# Design review: a nanobody against a Planctomycetota clan AA aspartic protease

Target protease, possibly a single domain: MNGVVDNGGRSLLEVLLRKTPTSDSVLVNVWVDTGFTGDLVLPKSLIDEFELQRSGSVDGVLADGSEIELSTYTCAIEWFGSVRKLEVIANDGEYPLLGVGMLLGLELRIDYRNQKLSLMPMAYEGI

Starting nanobody: DVQLQASGGGSVQAGGSLRLSCVASQNILNFYSAGWYRQVPGSQRERVALISRSWILLAGSVEGRFTISRDNAKNSIYLQMNNLKPEDSAVYYCRASGPGTYWGQGTQVTVSS

Predicted complex (target, then binder):
């Protein structure tokens, strides 16, 4: 899976989201964020337009140490030949965030000189 | 006040192509999303395609056949419709969504078998 680094230094990857495995699709340009340990954060505007089902809430911690309650929503992602269900949270930013939860078991390579990014699974026979 | 001018509808045989255009009276970057809905008489409008700065939403029924794009310099949204089927026949409406929701006038698409 291949992506790009934009002129602002953001590591961007195109992914395909679905409401359910057989529903409408959303092509999403996600910002890869190795500082985020979760799976996926989506813009609230997308959650509303795609009509994702609310699944519950989680507690978040703001920069000042205060706690907030964040709603969670259910979607699916096409990921290396499989469809994977996710619980996602909303943000007010323009870009979705892809976190370490989606990167586990993969090699992430970011080439800032050539403005390219790649995600590679382990080799089939790798030990 | 936001005005949306849709064009490019017409009659075509099954398997053919059409390109719809929508021109906004203000900067399309002022909206959260913009795109196309369609309506058959006696039914509700259904979402066909939406575009935002970071995402593109397609209805499952048009995936692989329709492409949405935008030209920010021209304040325009486009829908390229390929491999058209009779069930794609409808009035197509441009929509922009932001603090409010705005609709253009419809353009008729008719696909004959």
């Amino acid at each position: 899976m291949n992506g790009v680094v934009d002129n602002g230094g953001r590591s961007l990857l195109e992914v395909l989201l679905r409401k359910t495995p057989t529903s409408d699709s959303v092509l999403v340009n996600v910002w890869v964020d190795t500082g985020f340990t979760g799976d996926l954060v989506l813009p609230k505007s997308l959650i509303d337009e795609f009509e994702l089902q609310r699944s519950g809430s989680v507690d978040g911690v703001l920069a000042d140490g205060s706690e907030i309650e964040l709603s969670t929503y259910t979607c699916a992602i096409e990921w290396f030949g499989s469809v994977r269900k996710l619980e996602v949270i909303a943000n007010d930013g323009e870009y979705p965030l892809l976190g370490v939860g989606m990167l586990l078991g993969l090699e992430l390579r970011i080439d800032y000189r050539n403005q390219k990014l790649s995600l590679m699974p382990m080799a089939y026979e790798g030990i | 006040d936001v005005q949306l001018q849709a064009s490019g509808g017409g009659s075509v045989q099954a398997g053919g192509s059409l390109r719809l255009s929508c021109v906004a009276s203000q900067n399309i970057l002022n909206f959260y999303s913009a795109g196309w809905y369609r309506q058959v008489p006696g039914s509700q409008r259904e979402r066909v395609a939406l575009i935002s700065r970071s995402w593109i939403l397609l209805a499952g029924s048009v995936e692989g056949r329709f492409t949405i794009s935008r030209d920010n310099a021209k304040n325009s949204i486009y829908l390229q419709m390929n491999n058209l089927k009779p069930e794609d026949s409808a009035v197509y409406y441009c929509r922009a969504s932001g603090p409010g929701t705005y609709w253009g006038q419809g353009t008729q698409v008719t696909v004959s078998s």

The site on the target comprised a strand (Val26 to Asn29), the loop before it (Asp24, Ser25), nearby Pro43, a helix (Ser45 to Phe50) and a second loop (Gly93 to Pro96). The nanobody's CDR2 ran alongside the strand and paired with its backbone, while CDR3 and the framework supplied polar contacts.

All structures and outcomes here are computed predictions, untested by experiment. Numbering is sequential along each chain, with no antibody scheme. Each variant was compared with the parent sequence, meaning the best design up to that point.

## 1. R53H and W55I

In CDR2, Arg53 formed a salt bridge with target Glu94, and Trp55 lay against target Val28, Leu46 and Glu49. Together these swaps were expected to hurt badly, and the variant had no reliable placement. Isoleucine probably could not fill the indole's space between strand and helix, though neither swap was tested alone.

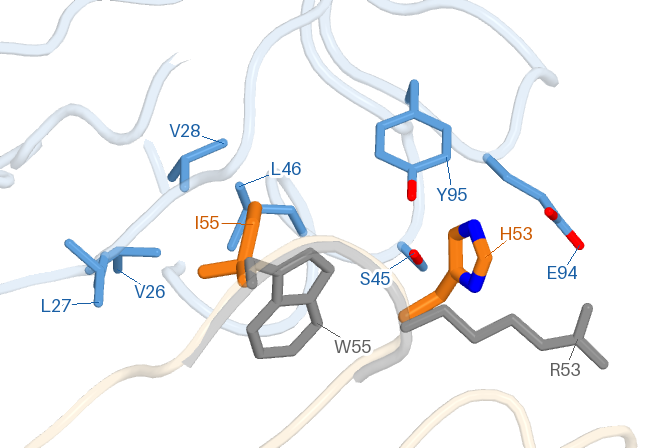
W55I and R53H on the parent's pose near target Val28, Leu46 and Glu94, with old side chains gray, new ones orange and target residues blue. The close-ups each come from a single predicted structure, whose polar contacts are dashed; the text follows the consensus of the predictions, so the two can differ.

## 2. I56E and R95I

Ile56 in CDR2 made a backbone hydrogen bond with target Leu27, and Arg95 in CDR3 formed a salt bridge with target Glu49. The pair was expected to hurt substantially. No dependable complex emerged. Adding an acid beside a leucine and removing a charge partner of Glu49 could each have contributed.

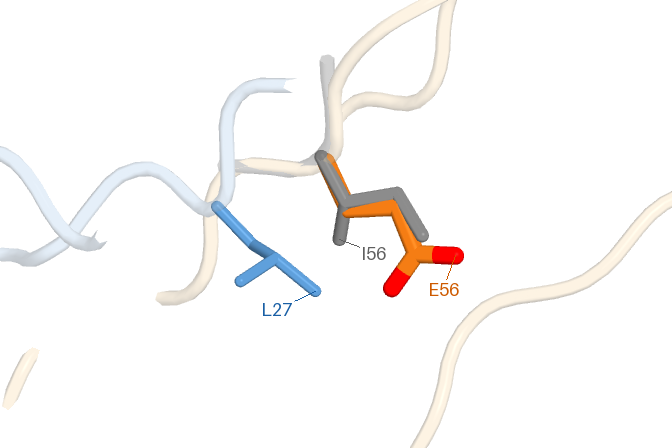
I56E beside target Leu27, overlaid on the parent's pose.

## 3. S33D

Ser33 in CDR1 only grazed target Glu49. Aspartate there was expected to hurt greatly, leaving the binding mode uncertain. The likely cause was repulsion between neighboring carboxylates: even a marginal position can matter when it faces a charge.

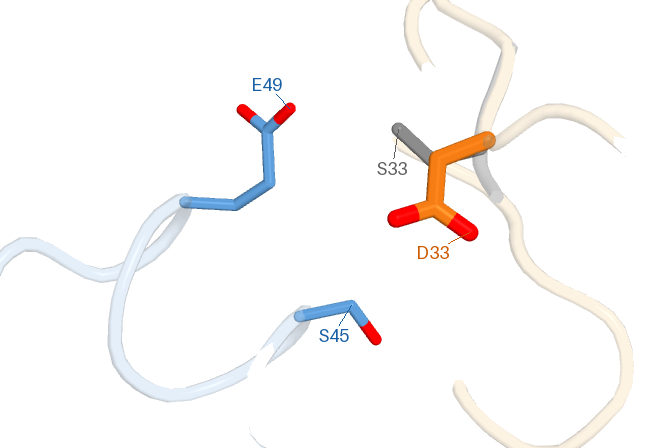
S33D near target Ser45 and Glu49, overlaid on the parent's pose.

## 4. R53E

This swap reversed the charge of CDR2's Arg53, which rested against target Glu94 in a salt bridge. It was expected to help a great deal, and the variant became the parent sequence.

Glu53 merely brushed target Tyr95. The binder's Tyr32 now met target Ser45, while its Ser54 lost a hydrogen bond to the backbone of target Glu94. These contacts do not readily explain the gain, but the original salt bridge was evidently dispensable.

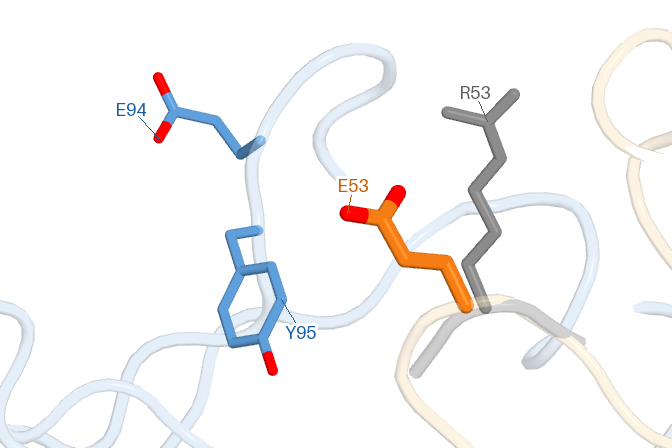
R53E with target Glu94 and Tyr95.

## 5. R95Y

Arg95 in CDR3 paired its positive charge with target Glu49. A tyrosine in its place was expected to hurt. Tyr95 still hydrogen-bonded to Glu49, but a neutral hydroxyl probably compensated the acid less well than arginine had.

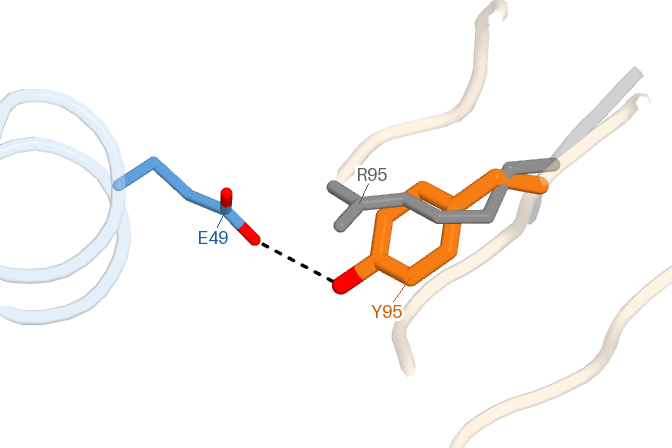
R95Y with target Glu49.

## 6. L50W and E53V

In CDR2, Leu50 sat against target Glu49, and Glu53 lightly touched target Tyr95. This variant was expected to hurt severely and could not be docked with confidence. Tryptophan may have crowded Glu49, although its effect could not be separated from that of the valine.

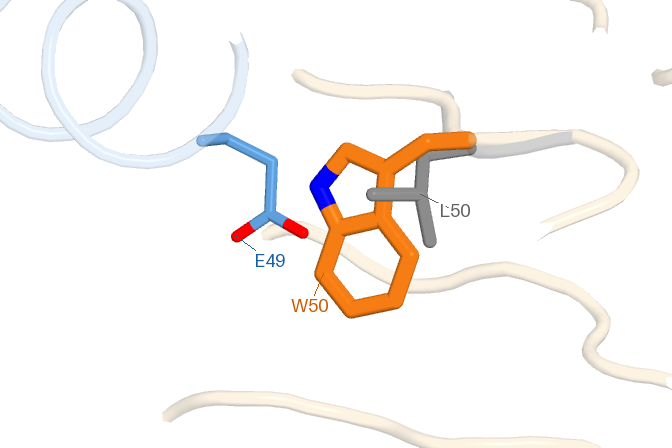
L50W near target Glu49, overlaid on the parent's pose.

## 7. R95K

Here Arg95, the CDR3 salt-bridge partner of target Glu49, became lysine. The swap was expected to hurt, even though Lys95 kept the bridge. Taken with the tyrosine result, this suggested that charge alone was insufficient, and that arginine's reach and broad, hydrogen-bonding guanidinium group mattered too.

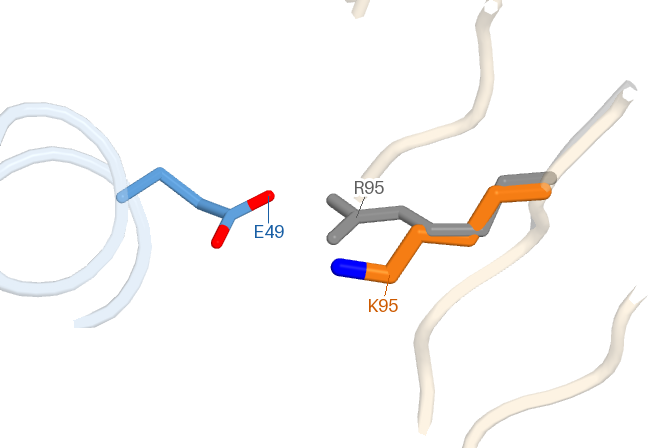
R95K with target Glu49.

## 8. L57K

Leu57 in CDR2 nestled against target Val26, Glu49 and Phe50. Lysine was expected to hurt considerably, and the model found no convincing arrangement for the complex. Despite the acids nearby, the valine and phenylalanine made this patch largely nonpolar, and burying a charge there was probably costly.

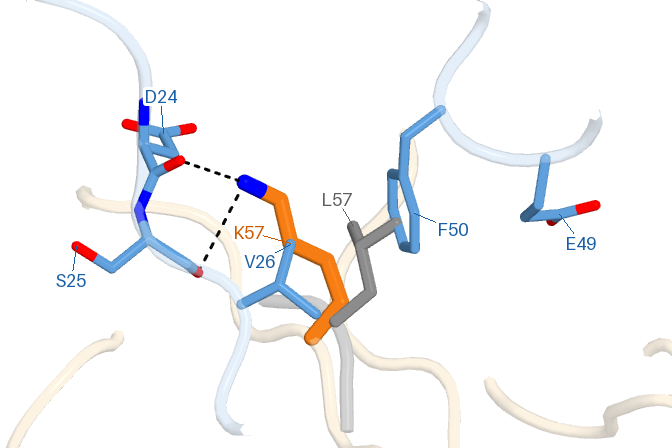
L57K with target Asp24, Val26, Glu49 and Phe50.

## 9. I56F

Ile56 in CDR2 held target Leu27 through a backbone hydrogen bond. Changing it to phenylalanine was expected to hurt markedly.

Phe56 kept the bond and added side-chain contact with Leu27, and the binder's Trp55 reached target Val26. The contacts thus gave no account of the loss. One possibility is that a β-branched residue better supported the extended shape needed for strand pairing.

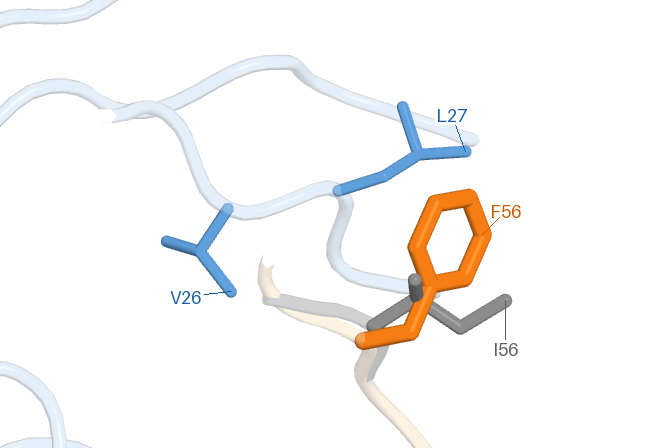
I56F with target Val26 and Leu27.

## 10. L50R

Leu50 in CDR2 offered a nonpolar surface to target Glu49. With arginine there, the swap was expected to hurt heavily. Arg50 formed a salt bridge with Glu49, but the binder's Arg95 lost its own. The newcomer seemed to displace a well-placed partner while giving up leucine's compact fit.

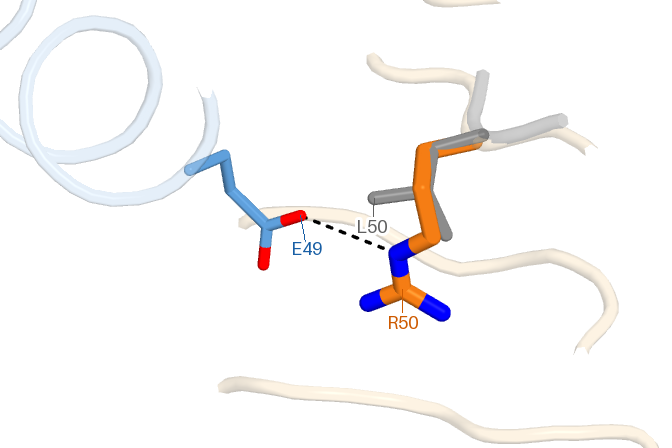
L50R with target Glu49.

## 11. S54F and S97R

Ser54 in CDR2 made a backbone hydrogen bond with target Asn29 and lay against target Tyr95 and Pro96. Ser97 in CDR3 had no consistent contact. The combination was expected to help, and both swaps entered the parent sequence.

Phe54 kept the same partners, presumably offering their rings more nonpolar surface. Arg97 formed a salt bridge with target Glu49 without displacing the binder's Arg95. Elsewhere on the binder, Ser33 gained a hydrogen bond to Glu49 and Trp55 reached target Val26. How the benefit divided between the swaps was unknown.

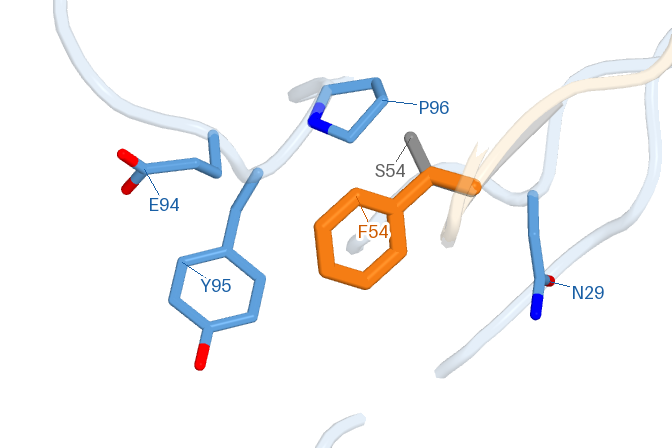
S54F with target Asn29, Glu94, Tyr95 and Pro96.

## 12. I56V

This swap shortened CDR2's Ile56, the backbone partner of target Leu27, by one carbon. It was expected to make little difference, so the parent sequence stayed. Val56 preserved the hydrogen bond. Tolerating valine but not phenylalanine fitted the idea that this position favored a compact, β-branched side chain.

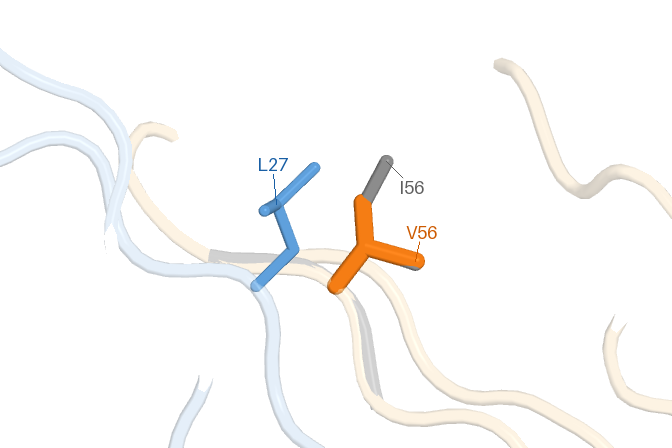
I56V with target Leu27.

## 13. L58S and A59I

In CDR2, Leu58 shared a backbone hydrogen bond with target Ser25, and Ala59 skimmed target Asp24. These swaps were expected to hurt a great deal.

Ser58 bonded instead to the backbone of target Leu27, Ile59 made faint contact with target Ser25 and Val26, and the binder's Trp55 lost Val26. The change of partner suggested that the strand pairing had slipped, but either swap could have been responsible.

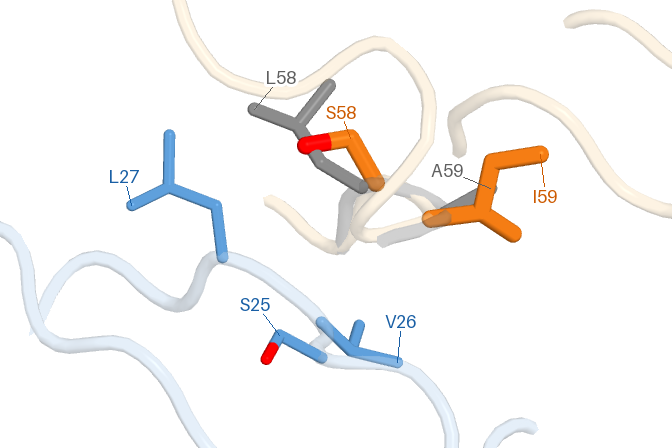
L58S and A59I near target Ser25, Val26 and Leu27, with the parent overlaid on the variant's pose.

## 14. L50H

Histidine replaced Leu50, the CDR2 residue resting on target Glu49. It was expected to hurt sharply, and no trustworthy binding mode remained. Alongside the arginine and tryptophan variants, this suggested a tight space that suited an aliphatic side chain better than polar or bulky ones.

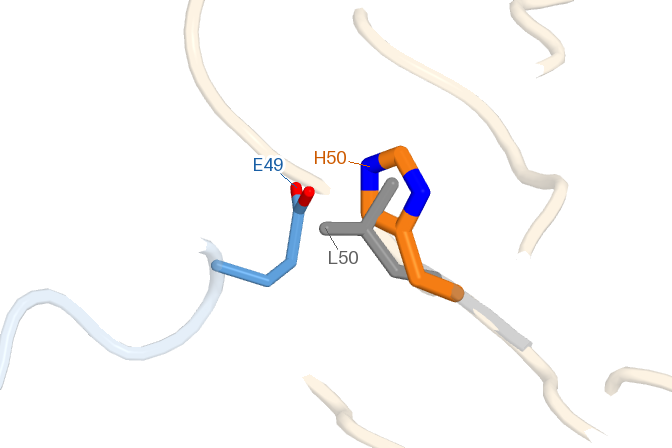
L50H with target Glu49.

## 15. L57Y

Leu57 in CDR2 now lay against target Val26 and Phe50. Tyrosine was expected to help, and the swap was carried into the parent sequence.

Tyr57 kept Phe50, leaned on target Asp24 and hydrogen-bonded to it. The binder's Arg47 moved its salt bridge from Asp24 to target Glu49 and met Phe50, while its Phe54 reached target Pro43. Binder Leu58 lost its backbone bond to target Ser25, and binder Glu63 its salt bridge with target Arg18. Unlike lysine, tyrosine probably suited both sides of this patch, with a ring for the nonpolar part and a hydroxyl for the acid.

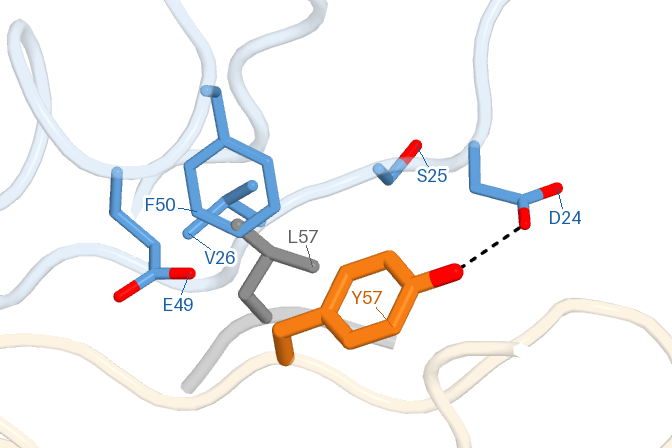
L57Y with target Asp24, Val26 and Phe50.

## 16. L58I

By this point Leu58 in CDR2 had only glancing contact with target Ser25. Isoleucine was expected to neither help nor hurt, and it was not adopted. Ile58 sat just as loosely, so the target probably had little means of distinguishing the two isomers.

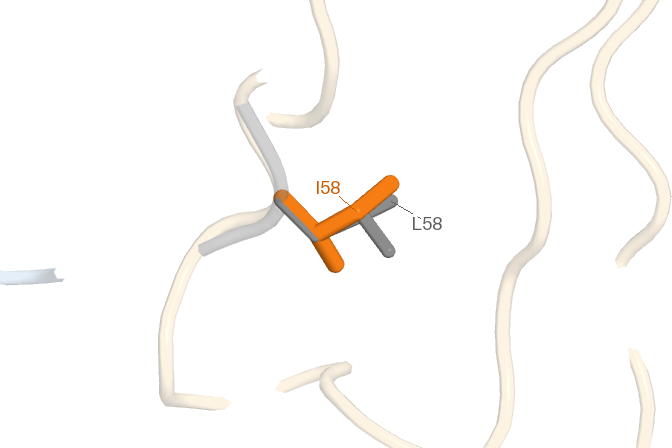
L58I, with no target residue near enough to be drawn.

## 17. F54Q

Phe54 in CDR2 made a backbone hydrogen bond with target Asn29 and contacted target Pro43, Glu94, Tyr95 and Pro96. Glutamine was expected to hurt badly.

The nanobody adopted a different pose, with Gln54 bonded to the backbone of target Val61. Serine had supported the original pose, so a ring was not essential, but a long polar side chain apparently fitted this proline- and tyrosine-lined surface poorly.

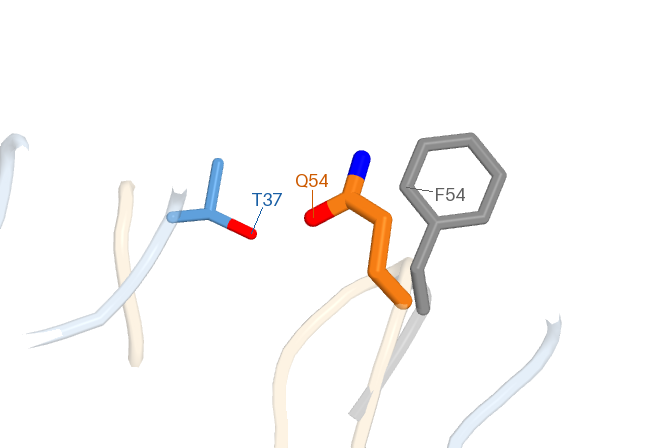
F54Q near target Thr37, with the parent overlaid on the variant's pose.

## 18. S52E

Ser52 in CDR2 made only slight contact with target Ser45. The swap to glutamate was expected to hurt substantially. The pose changed, leaving Glu52 just within reach of target Thr37. A larger, negative side chain was probably hard to accommodate beside the target helix bearing Asp48 and Glu49.

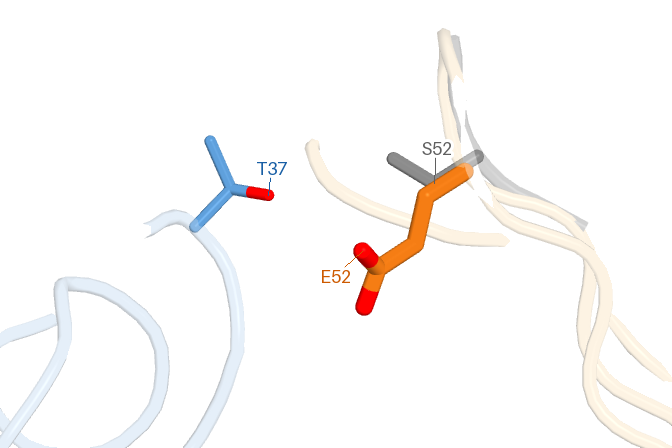
S52E near target Thr37, with the parent overlaid on the variant's pose.

## The final design

The best design overall was variant 15, which carried R53E, S54F, L57Y and S97R. Its interface was modelled with confidence, and it was expected to bind far better than the starting nanobody.

Final nanobody: DVQLQASGGGSVQAGGSLRLSCVASQNILNFYSAGWYRQVPGSQRERVALISEFWIYLAGSVEGRFTISRDNAKNSIYLQMNNLKPEDSAVYYCRARGPGTYWGQGTQVTVSS

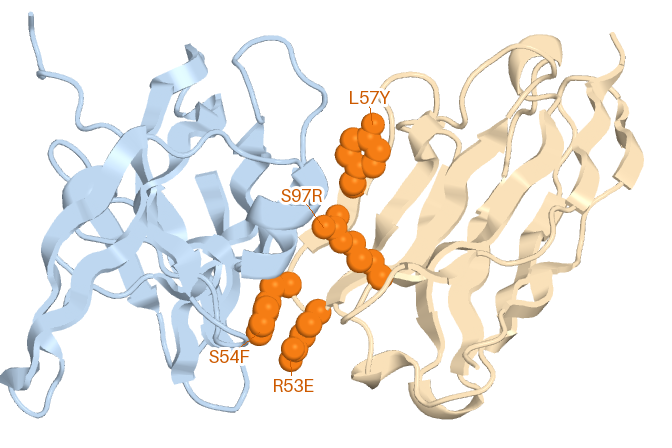
The whole final complex, with the target pale blue, the binder pale orange and side chains that differ from the start as orange spheres.

## What this target wants from a binder

The predictions favor a CDR2 that pairs with the target strand, with binder positions 54 and 56 bonding to the backbone of target Asn29 and Leu27. Position 56 suits a compact, β-branched residue such as isoleucine or valine. Around it, the favored side chains are aromatic: Phe54 against target Pro43, Tyr95 and Pro96, Trp55 between the strand and helix, and Tyr57 spanning target Phe50 and Asp24. Of these, only the tyrosine's benefit was shown by a single swap that introduced it.

Target Glu49 is the polar center of the modelled interface. The predictions favor surrounding it with arginines at binder positions 47, 95 and 97, a hydrogen bond from Ser33 and nonpolar cover from Leu50. Neither lysine nor tyrosine matched arginine at 95. At binder position 53, glutamate is preferred to arginine for reasons the contacts leave unclear.

On the binder, the predictions disfavor acids at 33 and 52, polar or bulky residues at 50, glutamine at 54, phenylalanine at 56, lysine at 57 and changes that shift the strand pairing. An added contact alone is a poor guide, since both I56F and L50R gained one and were still expected to hurt greatly.